Designing a minibinder for a Facklamia RNase H domain

A phenylalanine on a strand of the target, with a leucine close by, offers a hydrophobic patch bordered by acidic side chains and accessible backbone. The target is an RNase H type-1 domain-containing protein from Facklamia, possibly just one domain of it, and the binder is an 88-residue minibinder. All structures and binding changes here are computer predictions, not laboratory measurements.

Target sequence: MLTIYMDAAFDPKTGEAGLAYVIIDGQSRQYNKYYCSKLMDNHQAEFVCLRQVLRDLLLVKSSLNQVLAIKTDSKIVADSFDKGYVKSNNYQAYLSEILQLADQFDLIFVTWLPEKKNRQADGLAKQALHRQGLVEVLS

Starting binder: GLEEEYERLEREIWAYVNEEQYHLRRVAKHEARMRARGGGSPEDAVELALARIDLKEAAKLFAVVKKLAVKFKAVRKRLRAVRRRLAQ

Co-folded model of the target and the binder:
Amino acid sequence: MLTIYMDAAFDPKTGEAGLAYVIIDGQSRQYNKYYCSKLMDNHQAEFVCLRQVLRDLLLVKSSLNQVLAIKTDSKIVADSFDKGYVKSNNYQAYLSEILQLADQFDLIFVTWLPEKKNRQADGLAKQALHRQGLVEVLS
Amino acid sequence: GLEEEYERLEREIWAYVNEEQYHLRRVAKHEARMRARGGGSPEDAVELALARIDLKEAAKLFAVVKKLAVKFKAVRKRLRAVRRRLAQ
């Protein structure tokens, strides 16, 4: 099993977002940080983060045959993934792409957790928003 | 019904996954203790060996988890389709 903690930090004044996730595989812990711009809100940033988690993991063949436990403090992301739909037209295209990516994996769970239990991913997302450390810019 | 089958399969998959994760954490704990103590005691080595045996036994159930995952994905797909129709 891979456990993935993800989070996004969104600046509503600039439309910029920092995205981050932490992968835990037994004793090993890895993380990635991303920066993107021209987003509309914090919910969109969380959907983009989940999409990036799945895009990256598709490049890791060993992840396809594992149980992926993705943890998020975004209820809309967790609920919409579980149900397979989202009411807002603003997020439907993101969710559709996320579901298509997810179908390539044996098994994915996206579950909600409180923000206080997501502190490492939250901190990394804030670093990414400010381009602190190694941060990949998404176009 | 379909929701009950979904929840049952989810619980069953998580039971196997949680047992494996428990033994993974035991192995990590004992390995860290031995590193901190510069190799550890004979008792530390026994505890690490027992944790590794338990992990190996739990990991043998991977084929069962894969079979459950196939069923679960099929049920999830059907349940999502029902939910979309009801939301329209």

That phenylalanine is the target's F109. In the starting model, binder residues E10, I13, W14 and F72 gather around it, while V17 rests against the target's M1 and V67. Along the binder's second helix, K73, R76, R80 and R84 hydrogen bond to target backbone, and K66 and R83 form salt bridges with the target's D106 and D82, respectively. Each candidate makes replacements in the running best, initially this starting binder, and is compared with it.

Do K66Q, R80P and R83F together strengthen or weaken the complex with the target?

Prediction: They weaken it greatly. The original residues supply salt bridges to the target's D106 and D82, along with hydrogen bonds from binder R80 to the backbone of target F81 and D82. The candidate cannot be placed reliably, so its contacts are unknown. Lost positive charge and a helix-disrupting proline are both plausible causes.

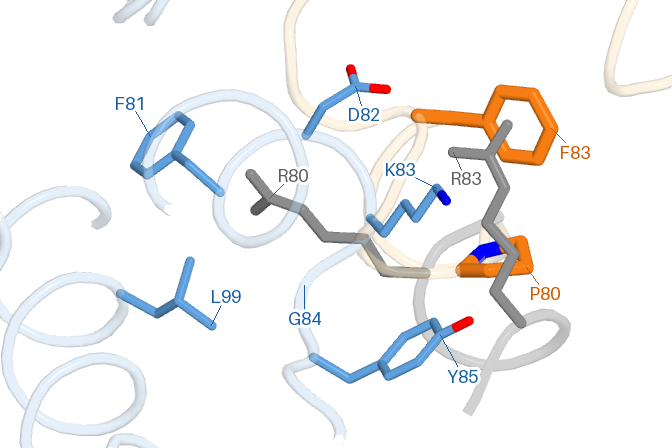
R80P and R83F are laid onto the earlier pose, with old side chains in gray, new ones in orange and target residues, including F81, D82 and K83, in blue. Here and below, any dashes link polar atoms that lie close in one sampled model; the text counts only contacts that most of the models share.

Compared with the running best, does the version with W14L, A28S and K73F have improved binding?

Prediction: No, binding declines sharply. Beforehand, binder W14 covers the target's M1, A69 and F109, A28 touches target Q27, and K73 bonds to target backbone at D103 and F105. No trustworthy arrangement emerges afterward. Leucine offers less surface than tryptophan and phenylalanine's side chain cannot donate a hydrogen bond, so either could contribute.

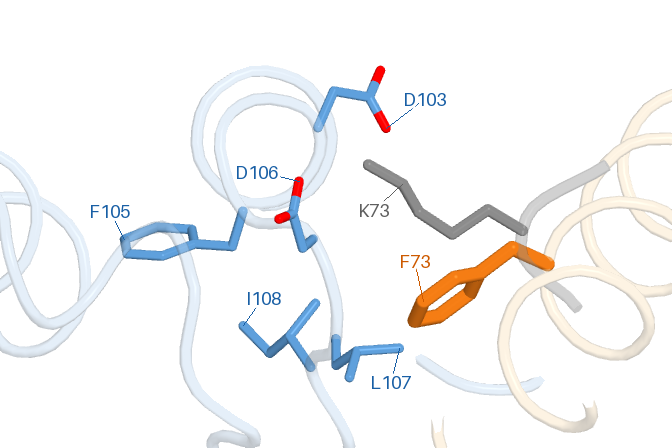
K73F is shown beside the target's D103, F105 and D106.

True or false: V17M with R76Y makes this a weaker binder of the target.

Prediction: True, it becomes much weaker. Binder V17 originally meets the target's M1 and V67, and R76 hydrogen bonds to the backbone of target I108. Methionine is longer than valine and tyrosine lacks arginine's flexible, charged end, but the new pose is too uncertain to show which matters.

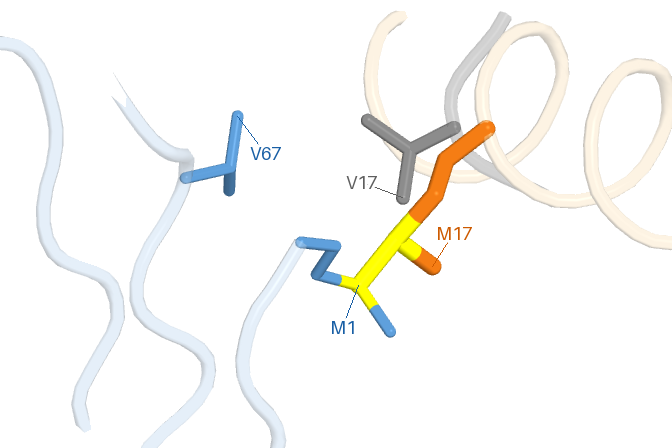
V17M is shown with the target's M1 and V67.

Do R80N and R83Q make this design a weaker binder?

Prediction: Yes, far weaker. The binder's arginines reach the end of a target helix, R80 bonding to the backbone of F81 and D82 and R83 pairing with the charge of D82. Shorter, neutral amides may fail to hold that region, although the candidate yields no dependable pose to confirm it.

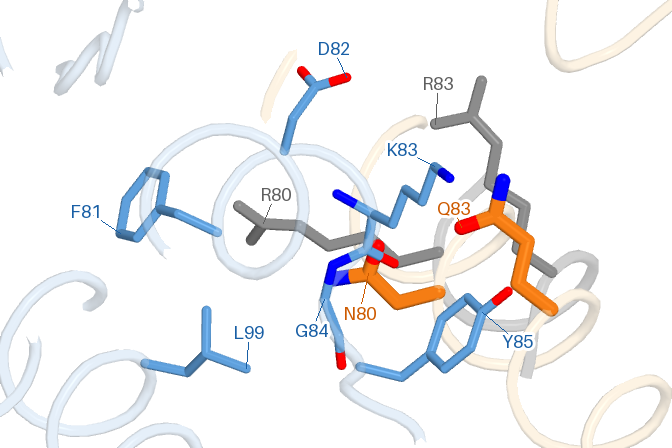
R80N and R83Q are shown near the target's F81, D82, K83 and G84.

Does K66M strengthen or weaken the complex?

Prediction: It strengthens it, and this candidate becomes the running best. The salt bridge to the target's D106 gives way to methionine lying against the same residue, while binder K73 moves a backbone hydrogen bond from target D103 to D106. A salt bridge can be worth little when water competes for both charges, which may explain why this one is dispensable.

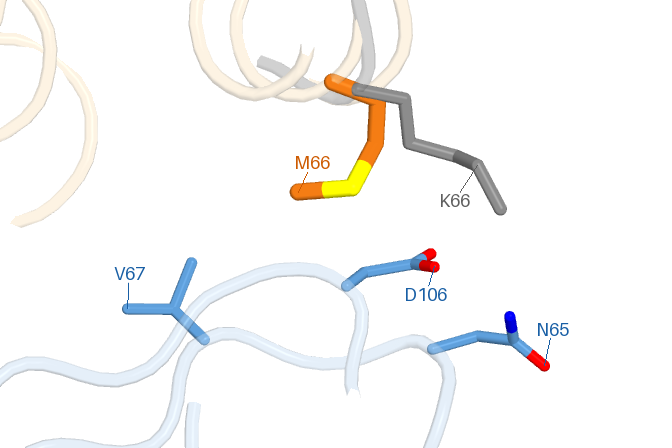
K66M is shown with the target's N65, V67 and D106.

Is binding improved over the running best in the version with K73R and R83L?

Prediction: No, it falls steeply. In the running best, binder K73 bonds to the backbone of target F105 and D106, and R83 forms a salt bridge with target D82. Arginine keeps the charge at 73 in a different shape, while leucine removes it at 83. Without a reliable placement, neither can be singled out.

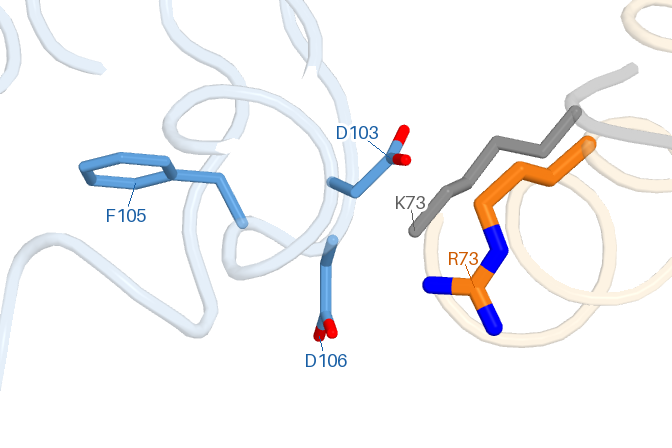
K73R is laid onto the earlier pose beside the target's D103, F105 and D106.

True or false: V17A, F62Y and K73E together weaken binding.

Prediction: True, binding is weaker. Alanine at 17 only grazes the target's M1. Glutamate at 73 touches target L107 but gives up lysine's backbone bonds, and its charge probably suits the neighborhood of target D106 poorly. Binder Y62 gains a hydrogen bond to the backbone of target N65, yet binder E31 and R83 lose their links to target Q27 and D82.

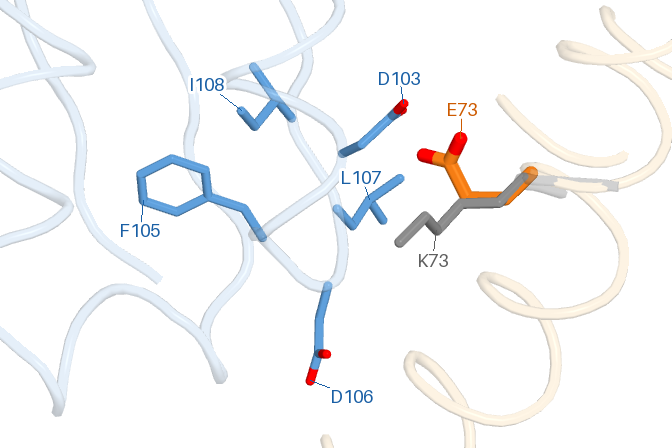
K73E is shown with the target's D103, F105, D106 and L107.

Do M66I, F72W and A87Y make the design a weaker binder?

Prediction: Yes, weaker. Binder position 66 still meets target D106, position 72 still meets target L107 and F109, and Y87 adds a hydrogen bond from its backbone to target Y85. The losses lie elsewhere: binder W14, V17 and E31 part from target A69, M1 and Q27, respectively. The changed shapes may disturb how the first helix sits.

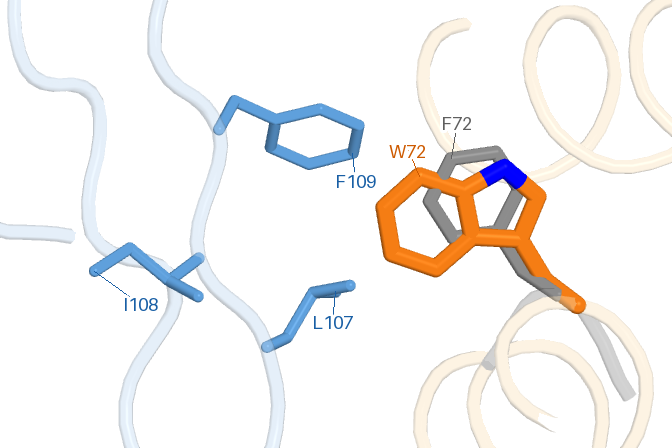
F72W is shown with the target's L107, I108 and F109.

Do V17I, K56A and F62M strengthen or weaken the complex?

Prediction: They strengthen it, and all three join K66M in the running best. Binder V17 at this stage touches only target M1, whereas the slightly larger isoleucine also reaches V67. Binder position 56 has no lasting contact either way, and 62 trades a faint touch on target N65 for one on V67. Fuller hydrophobic packing at 17 is a plausible but unisolated cause. The predicted gain comes despite binder A28 leaving target Q27 and K73 losing its bond to target D106.

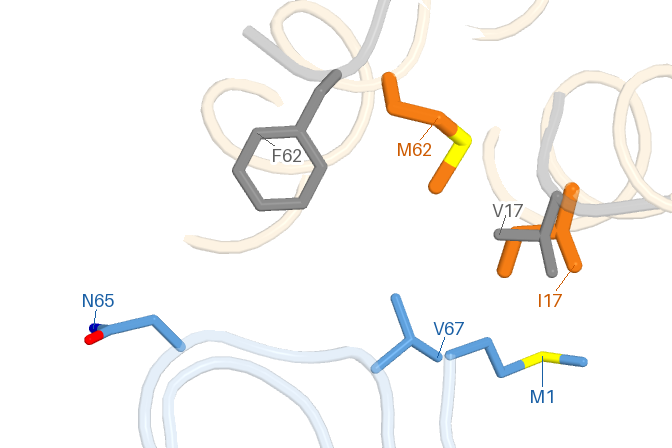
V17I and F62M are shown with the target's M1, N65 and V67.

Compared with the running best, does the R76Y version bind better?

Prediction: No, binding declines greatly. Tyrosine leans on the target's L107 in place of arginine's hydrogen bond to the I108 backbone, and the binder shifts. Its E10 leaves target F109, and its R80 loses contact with target D82 and K83. This lone replacement suggests that R76 helps keep the wider interface aligned.

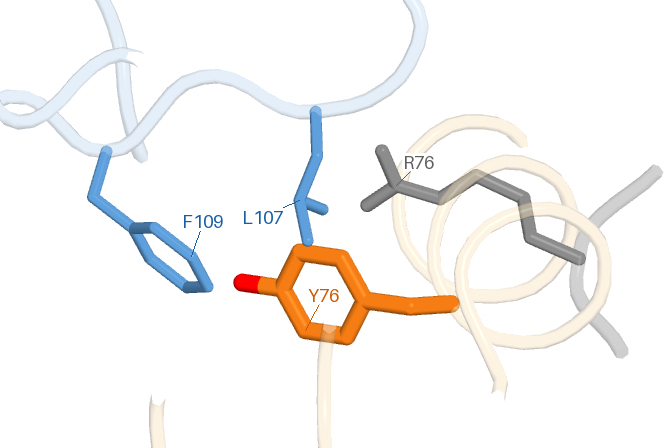
R76Y is shown near the target's L107 and F109, with the old binder laid onto the new pose.

True or false: E7A with I53K makes the binder weaker.

Prediction: False; its binding barely shifts. Neither binder position makes a consistent contact with the target before or after, which probably explains why altering their charge matters so little. The replacements are not carried forward.

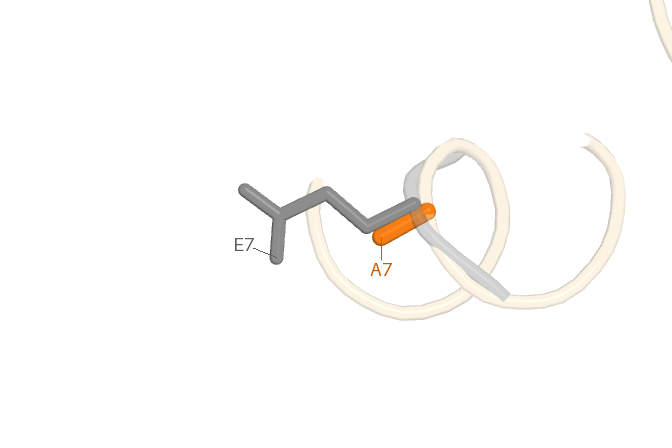
E7A is shown with no target residue near enough to draw.

Do M66Y and F72I make this a weaker binder of the target?

Prediction: Yes, weaker. Binder position 66 moves from target D106 to target Q66, and isoleucine at 72 keeps target L107 but no longer reaches F109. Binder Y6 and R80 also lose hydrogen bonds to target D82, and K73 stops resting against target D106. Losing the contact between aromatic rings may matter, but the two replacements are not tested separately.

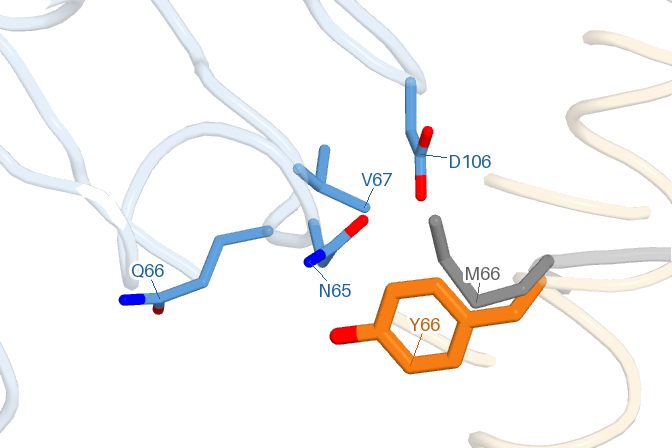
M66Y is shown with the target's N65, Q66, V67 and D106.

Does R76M strengthen or weaken the complex?

Prediction: It weakens it. Methionine is long and flexible like arginine, but cannot donate the hydrogen bond to target I108 and finds no stable contact of its own. Binder I13 leaves target L107 and R80 loses its bond to target D82. A new salt bridge from binder K77 to target D103 apparently does not compensate.

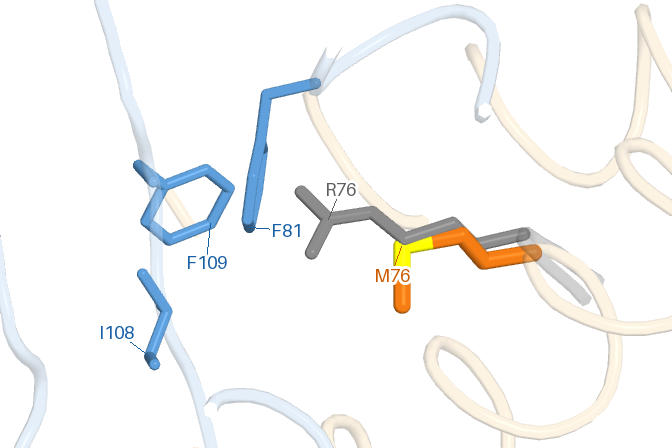
R76M is shown with the target's F81, I108 and F109.

Does the version with Y6K, W14F and R76F improve on the binding of the running best?

Prediction: No, binding drops substantially. Binder K6 turns a hydrogen bond with target D82 into a salt bridge, and F14 stays on target F109. Binder F76 lies against target D82, with the bond to I108 gone. Elsewhere, binder K77 pairs with target D103, and R83 takes over from R80 in bonding to the D82 backbone. The other results at 76 make that replacement the likeliest cause, though its companions may contribute.

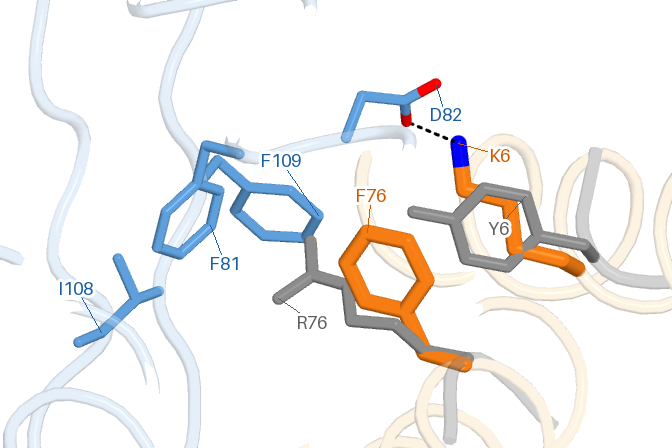
R76F and Y6K are shown with the target's F81, D82, I108 and F109.

True or false: L55I with R83Q makes the design a weaker binder.

Prediction: False, it becomes stronger, and both replacements enter the running best. Binder position 55 has no persistent target contact in either form, while Q83 gives up the salt bridge to target D82 and only brushes K83. Binder Y6 and M62 settle against target D82 and V67, respectively, M66 moves from target D106 to Q66, and I13 leaves target L107. A small resettling may be responsible, but the contacts at the replaced positions do not explain the gain.

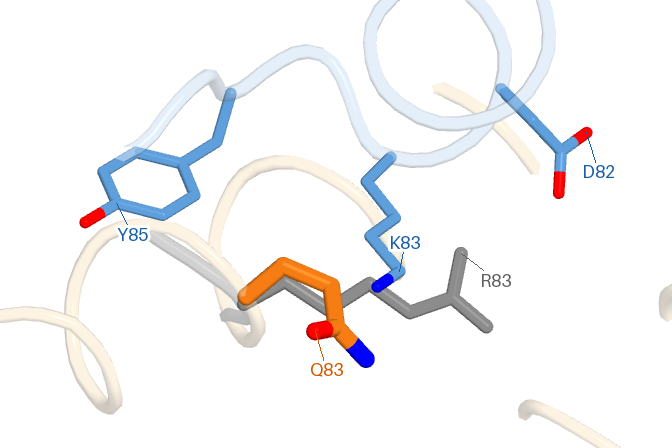
R83Q is shown with the target's D82, K83 and Y85.

Does A69I make this binder a weaker binder of the target?

Prediction: Yes, much weaker. Both alanine and isoleucine touch the target's L107, but with isoleucine, binder M62 and M66 lose their contacts with target V67 and Q66. The likely reading is that space is tight here, and a branched side chain props this stretch of helix away from the target.

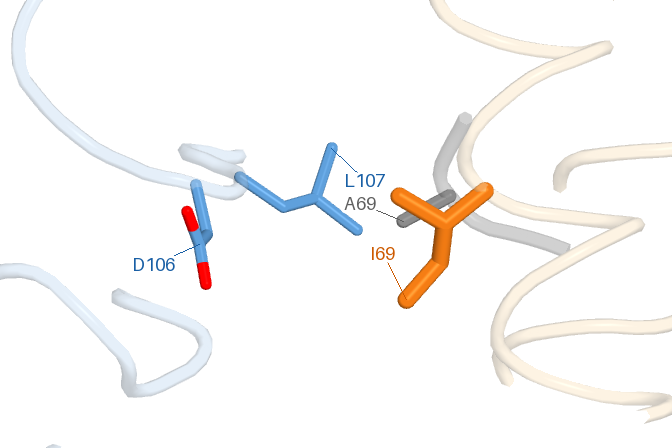
A69I is shown with the target's D106 and L107.

The overall best design carries V17I, L55I, K56A, F62M, K66M and R83Q. It is predicted to bind far better than the starting binder, and its interface is modelled with confidence.

Final binder: GLEEEYERLEREIWAYINEEQYHLRRVAKHEARMRARGGGSPEDAVELALARIDIAEAAKLMAVVMKLAVKFKAVRKRLRAVQRRLAQ

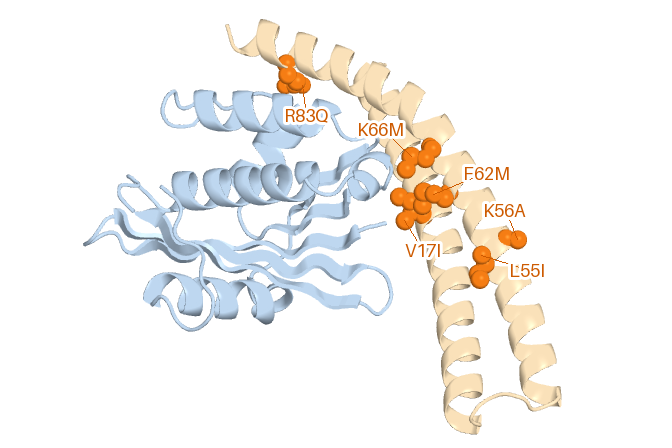
The whole final complex shows the target in pale blue and the binder in pale orange, with side chains that differ from the start as orange spheres.

The predictions favor a closely fitted hydrophobic center, with binder I13, W14 and F72 around the target's F109, I17 against its M1 and V67, and a small alanine at 69 facing its L107. Flexible methionines at binder positions 62 and 66 suit the target loop containing Q66 and V67. Of these choices, only A69 and M66 are supported by single replacements; the rest draw on contacts or combined changes.

Beside that center, the predictions favor long hydrogen bond donors that reach target backbone: most clearly binder R76 to I108, and probably K73 to F105 and D106 and R80 to F81 and D82. Salt bridges from binder positions 66 and 83 appear dispensable. The changes to avoid are aromatic or nonpolar replacements at 76 and added bulk at 69, and, less certainly, replacing the binder's F72, K73 or R80.